# Shaping a nanobody against a rhodanese-related sulfurtransferase

The surface this nanobody covers combines stretches of helix, a loop and a short strand. It belongs to the rhodanese-related sulfurtransferase of [Clostridium] aminophilum.

Target sequence: MNKEIFDQYLKLIKSGNPALLLDVRSSEEYGEYHLNGSVNIPLNQLKMKMPRDYPDMRLPIFVYCQSGYRAKEGAAILKEQGYWNVNSLGGLA

Starting nanobody: QVQLQESGGGLVQAGGSLRLSCAASGSIFRLSSMTWYRQAPGKQREWVATMHQYNGKNYASSVEGRFTLSRDNAKNTVYLQMNSLKPEDTAVYYCNLQNVLDQYWGQGTQVTVSS

Every structure here, like every gain or loss in binding, is a computed prediction that no measurement has confirmed. Residues are numbered sequentially along each chain, not by an antibody scheme.

At the start, the binder's framework residue W47 rests on target Y30 and G31. Among its binding loops, CDR2 sets H52 against target V39 and N58 against target N40, while CDR3 puts Q98 on target N36 and V100 on target L10 and I13. Each variant is made from the running best, initially this design.

## The edges of CDR2 and CDR3

Q: What comes of changing Y to I at position 54, in CDR2?

A: Predicted binding stays about level, so the starting design remains the running best. The tyrosine only grazes target D53 and Y54, whereas isoleucine packs against target Y54. Binder N55 adds a backbone hydrogen bond to that same residue and binder L101 meets target K14, yet these contacts bring no clear benefit.

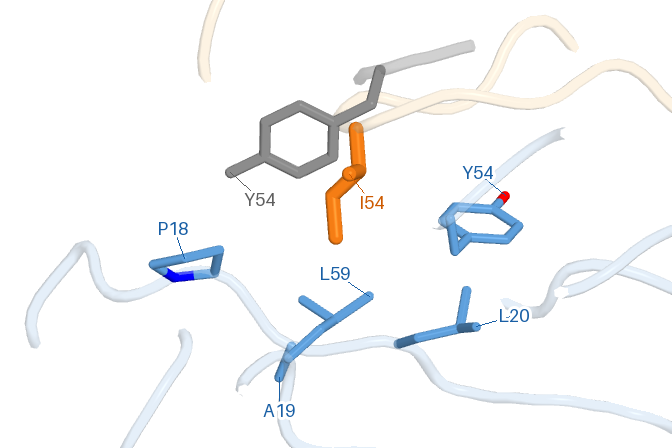
Y to I at position 54, with the old binder laid onto the new pose, the old side chain gray, the new one orange, and target P18, Y54 and L59 blue. Each close-up shows one of several predicted models, with close polar atoms joined by dashes; the text goes by what most predictions agree on, which may be fewer bonds.

Q: How does Q to Y at position 103, in CDR3, fare?

A: It gives a predicted loss and is dropped. The glutamine just brushes target N36, and the variant has no reliable pose to show why a ring does worse.

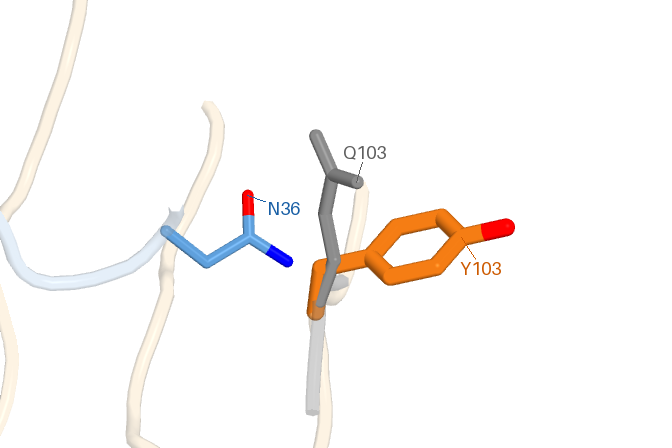
Q to Y at position 103, laid onto the earlier pose beside target N36.

Q: What about H to L at position 52, Y to W at 54 and G to N at 56 in CDR2, with N to S at 99 in CDR3?

A: A predicted loss rules this set out. Beforehand, binder H52 lies against target V39, while the other three touch little or nothing. The variant cannot be placed with confidence, and no single change can be blamed.

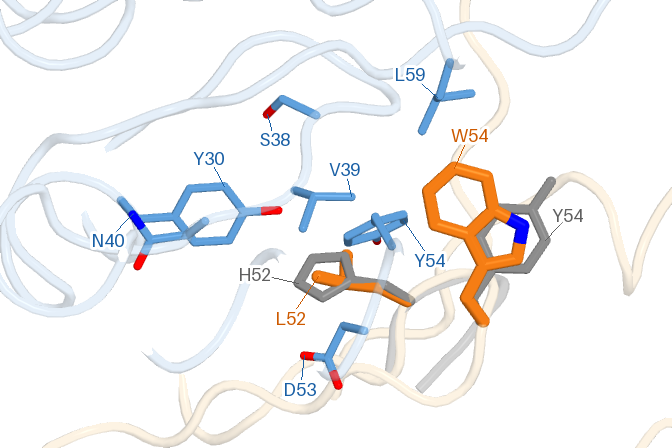
Y to W at position 54 and H to L at 52, laid onto the earlier pose near target V39, D53 and Y54.

## Across the binding loops

Q: What follows from Q to Y at position 53, in CDR2?

A: A predicted gain makes this the running best. Glutamine has no steady partner, but tyrosine hydrogen-bonds to the backbone of target A19. CDR1 also engages, with binder F29 and L31 settling on target I13 and binder R30 bonding to the backbone of target G16. The rigid ring may hold its hydroxyl where it can anchor this side of the interface.

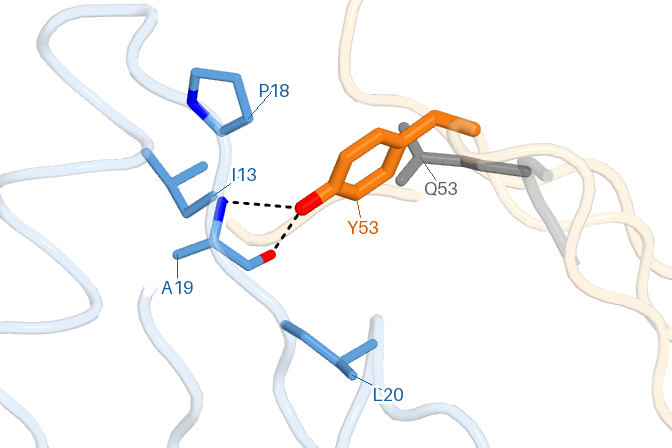
Q to Y at position 53, with target I13, P18, A19 and L20.

Q: Suppose S to N at position 33 in CDR1 and Y to F at 54 in CDR2 join Q to I at 98 and L to F at 101 in CDR3?

A: The result is a predicted gain, and all four are carried forward. Position 33, previously without a steady contact, now hydrogen-bonds to the backbone of target G37. Binder F54 keeps the tyrosine's current partners, target P18, Y54 and L59, and binder I98 stays on target N36. Where leucine met only target K14, binder F101 also covers target L10 and I13, plausibly burying more nonpolar surface.

Elsewhere, binder H52 reaches target Y54 and binder E64 forms a salt bridge with target K49, while binder W47 loses target H34. The credit belongs to the set as a whole.

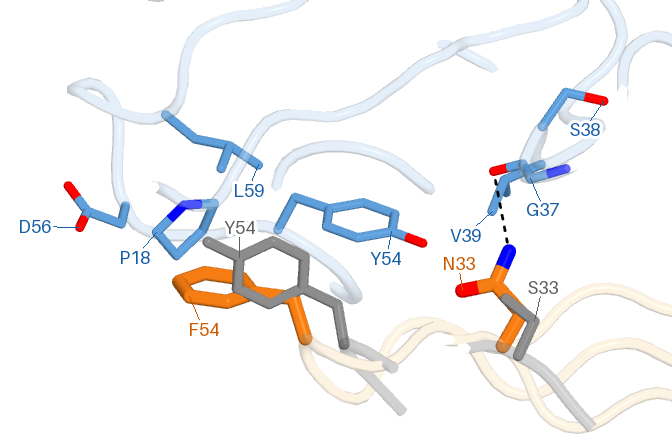
Y to F at position 54 and S to N at 33, with target P18, G37, Y54 and L59.

Q: What happens with Y to F at position 53 and G to Y at 56 in CDR2, plus I to R at 98 and N to M at 99 in CDR3?

A: The predicted loss is large, and the set is discarded. Phenylalanine lacks the hydroxyl for bonding to target A19, arginine brings charge to the packing against target N36, and two lightly touching positions grow. Any of these could contribute, and no dependable pose emerges.

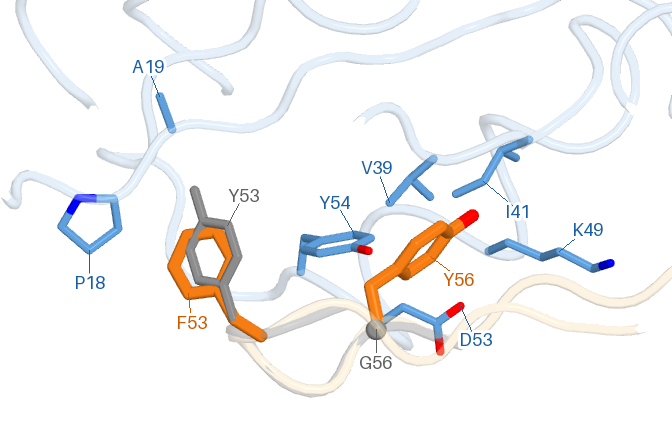
G to Y at position 56 and Y to F at 53, laid onto the earlier pose near target P18, A19, D53 and Y54.

Q: What does K to R at position 57, in CDR2, do?

A: Predicted binding is essentially unchanged, and lysine stays. It skims target D53 and Y54, while arginine keeps the positive charge and finds no lasting contact.

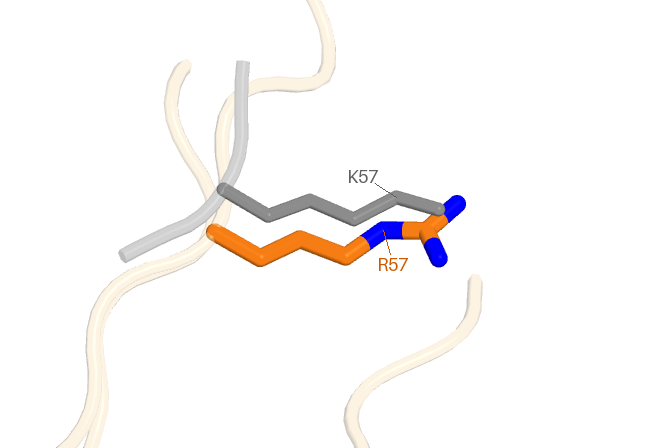
K to R at position 57, with no target residue close enough to draw.

Q: And G to R at position 56, next door?

A: This brings a large predicted loss, so glycine stays. It sits at the fringe of target D53 and Y54, and the arginine variant has no trustworthy pose despite that nearby negative charge. The loop may need glycine's small size or backbone freedom.

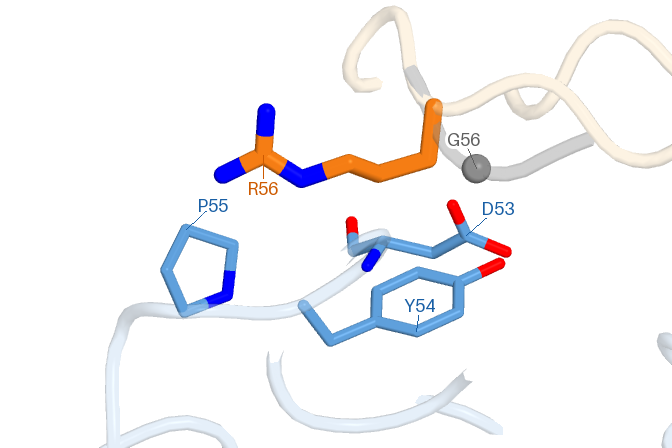
G to R at position 56, with target D53, Y54 and P55.

Q: How does CDR3 take N to Y at position 99?

A: It suffers a large predicted loss, and the change is dropped. Asparagine makes only glancing contact with target N36 and G37. With the variant's pose uncertain, one guess is that the ring disturbs the loop's shape.

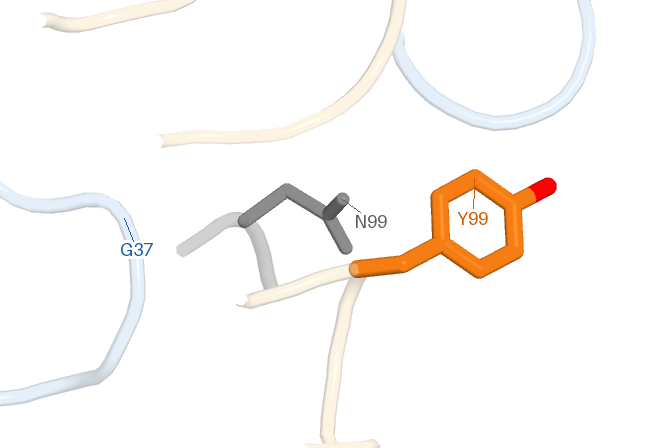
N to Y at position 99, beside target G37.

Q: What results from H to F at position 52, Y to P at 53 and F to Y at 54 in CDR2, with D to E at 102 in CDR3?

A: A large predicted loss leaves the running best in place. The three original CDR2 residues together contact target P18, A19, L20, V39, Y54 and L59, while binder D102 has no steady partner. Proline cannot supply the hydrogen bond to target A19, but with several changes and no settled pose, the cause stays open.

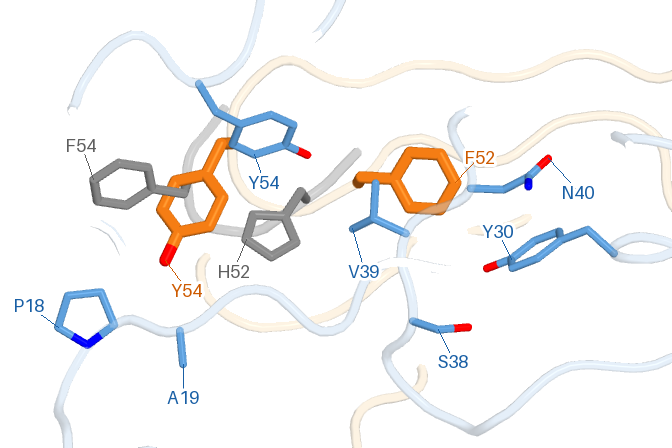
H to F at position 52 and F to Y at 54, with target P18, A19, V39 and Y54.

Q: What is the effect of K to T at position 57, in CDR2?

A: The predicted gain is large, and this becomes the running best. Lysine grazes target D53 and Y54, threonine grazes only the former, and binder V100 picks up packing on target I13. These small shifts hardly explain the outcome. Perhaps the short, branched threonine steadies the binder's backbone.

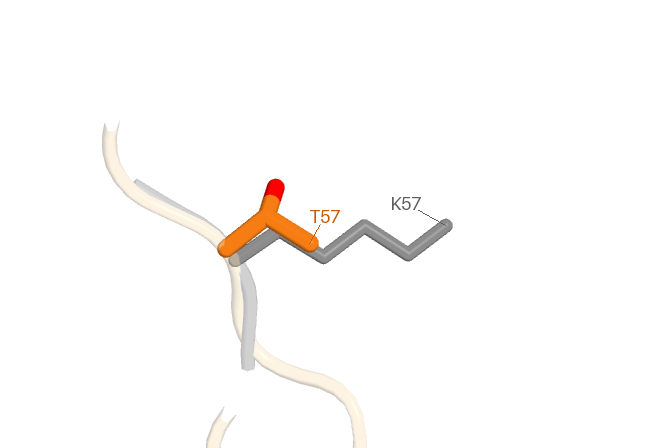
K to T at position 57, with no target residue near enough to show.

## The target's first helix and neighboring loops and strands

Q: Where does V to F at position 100, in CDR3, lead?

A: To a large predicted loss, so valine is kept. Valine nestles against target Y9, L10 and I13, whereas phenylalanine lies on target F6 and L10, and binder F101 loses its hold on target L10. The ring seems too big for the spot that valine fills.

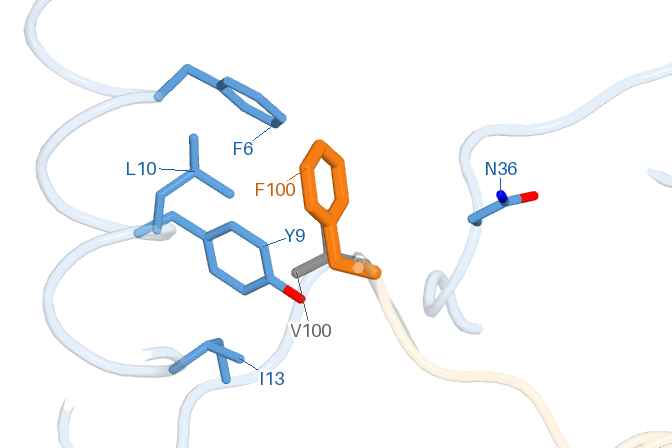
V to F at position 100, with target F6, Y9, L10 and I13.

Q: What if N to Y at position 33, F to A at 54, N to D at 58 and V to A at 100 are combined across the three loops?

A: Together they cause a large predicted loss and are set aside. The alanines trim side chains that cover target P18, Y54 and L59 and the first helix. The other changes replace the asparagines that meet target G37 and N40. No convincing pose remains, and the effects cannot be separated.

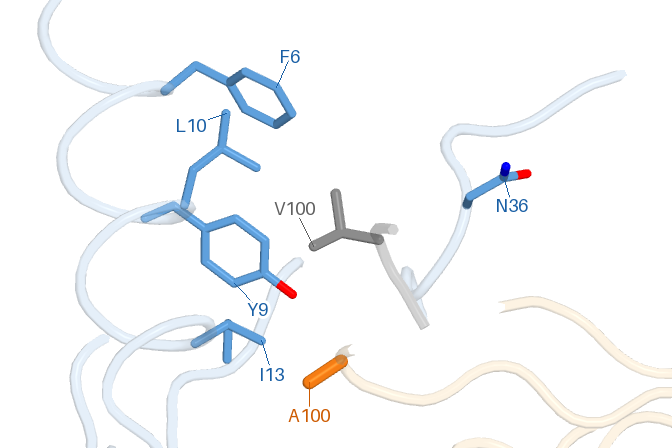
V to A at position 100, laid onto the earlier pose near target Y9, L10 and I13.

Q: How does Y to T at position 53, in CDR2, turn out?

A: Tyrosine stays, as the predicted loss is large. It leans on target P18 and bonds to the backbone of target A19. Threonine also has a hydroxyl but is probably too short to do both jobs, though its pose is unresolved.

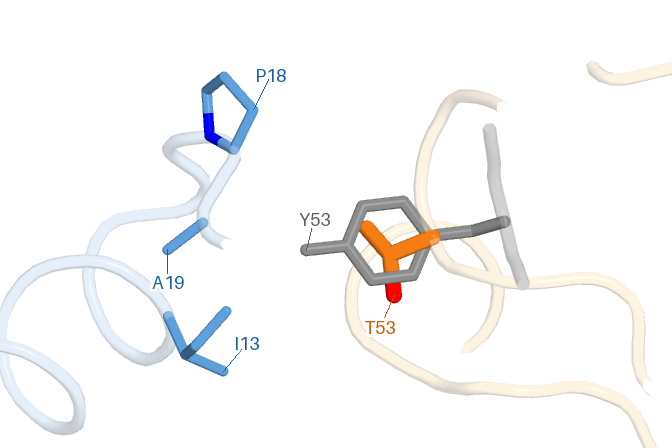
Y to T at position 53, with target I13, P18 and A19.

Q: What about N to I at position 58, in CDR2?

A: A large predicted loss excludes it. Asparagine lies against target N40, and the isoleucine variant cannot be positioned reliably. A branched, nonpolar side chain may be a poor match for that polar amide.

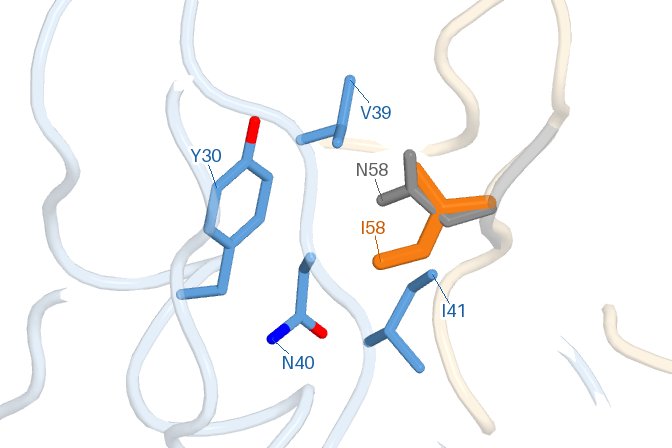
N to I at position 58, laid onto the earlier pose near target Y30, V39 and N40.

Q: What does N to K at position 33, in CDR1, bring?

A: It brings a large predicted loss and is not kept. Asparagine's short amide bonds to the backbone of target G37. The longer, charged lysine may not fit there, although no firm pose confirms this.

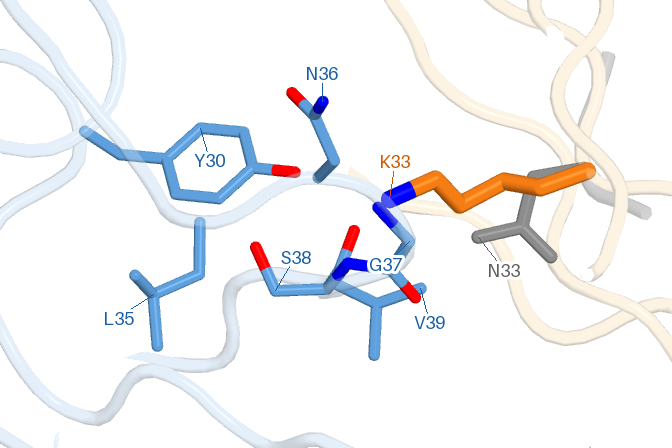
N to K at position 33, laid onto the earlier pose near target N36, G37 and S38.

## Around CDR2 and CDR3

Q: What happens on changing T to D at position 57, in CDR2?

A: There is a predicted loss, so threonine remains. Both side chains only skim target D53, so the contacts do not explain the difference. Repulsion between the two aspartates is one possibility.

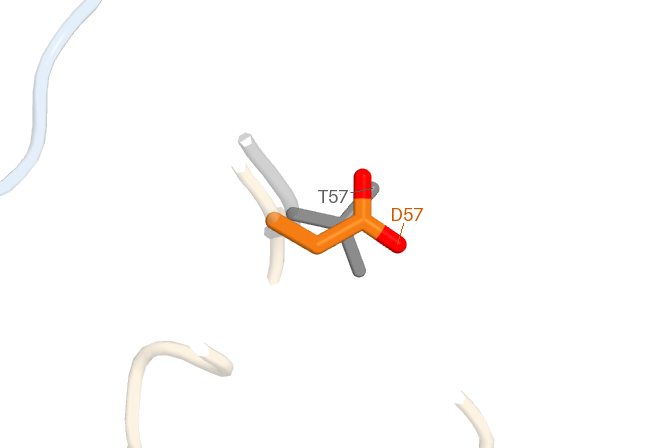
T to D at position 57, with no target residue close enough to draw.

Q: With binder T57 in place, how does N to Y at position 99, in CDR3, fare?

A: Again the predicted loss is large, and asparagine stays. Its touch on target N36 and G37 is still faint, and the variant again lacks a reliable pose. The trouble appears to be the same with lysine or threonine at position 57.

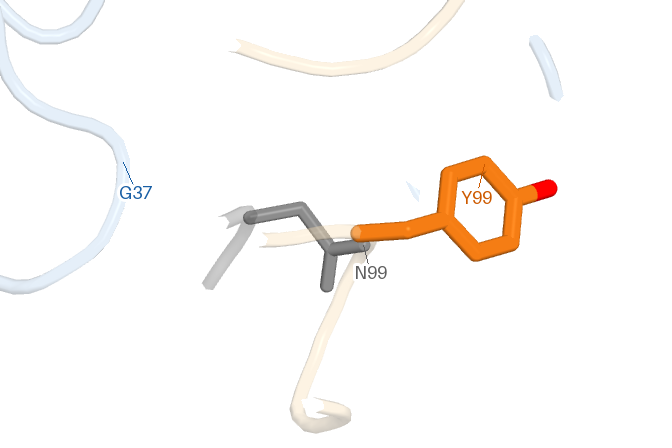
N to Y at position 99, laid onto the earlier pose beside target G37.

Q: What comes of Y to W at position 53, F to L at 54 and G to D at 56 in CDR2, with N to D at 99 in CDR3?

A: The set is rejected with a large predicted loss. It replaces both rings that rest on target P18 and puts negative charge at two lightly touching positions, one near target D53. The pose is uncertain, as is each change's share of the loss.

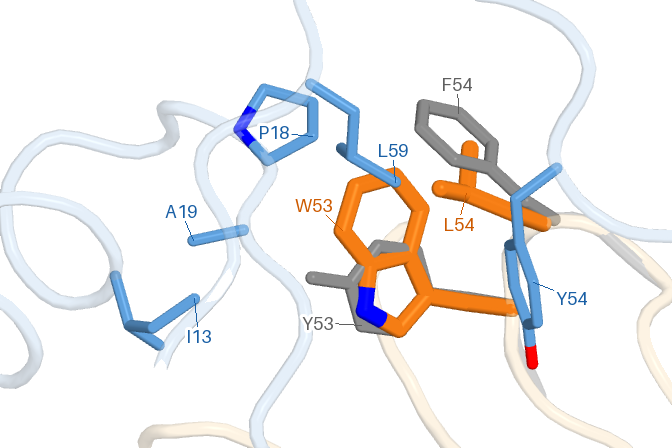
Y to W at position 53 and F to L at 54, laid onto the earlier pose near target P18, A19, Y54 and L59.

## The whole interface

The overall best is the variant that introduces T57, which also carries N33, Y53, F54, I98 and F101. It shows a large predicted gain over the start, and its interface is modelled with confidence.

Final nanobody: QVQLQESGGGLVQAGGSLRLSCAASGSIFRLSNMTWYRQAPGKQREWVATMHYFNGTNYASSVEGRFTLSRDNAKNTVYLQMNSLKPEDTAVYYCNLINVFDQYWGQGTQVTVSS

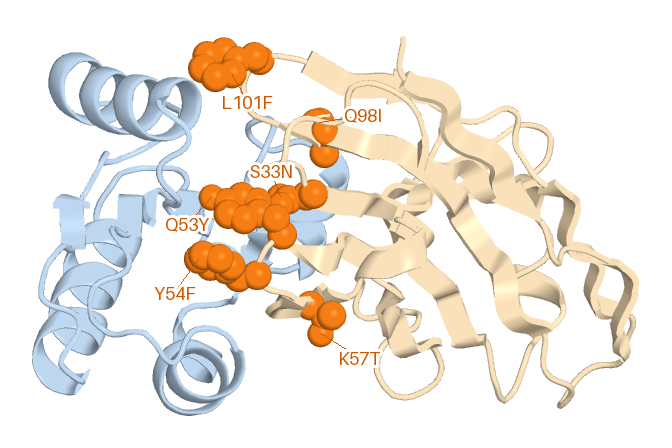
The whole final complex, with the target pale blue, the binder pale orange and side chains that differ from the start as orange spheres.

The predictions favor nonpolar cover on two patches. On the target's first helix, binder F29, L31, V100 and F101 gather around target I13. In CDR2, the rings of binder H52, Y53 and F54 spread over target P18, L20, V39, Y54 and L59.

They also favor hydrogen bonds to the target's loop backbone, from binder Y53 to target A19, binder N33 to target G37 and binder R30 to target G16. Binder N58 and I98 rest on target N40 and N36 respectively, and the framework adds packing through W47 and polar contacts through Y37, S61 and E64. Threonine is the preferred residue of those tried at binder position 57, despite scant contact.

On the binder, the predictions argue against a ring at 99, 100 or 103, a long positive side chain at 33 or 56, aspartate at 57, isoleucine at 58 and shortening Y53 to threonine.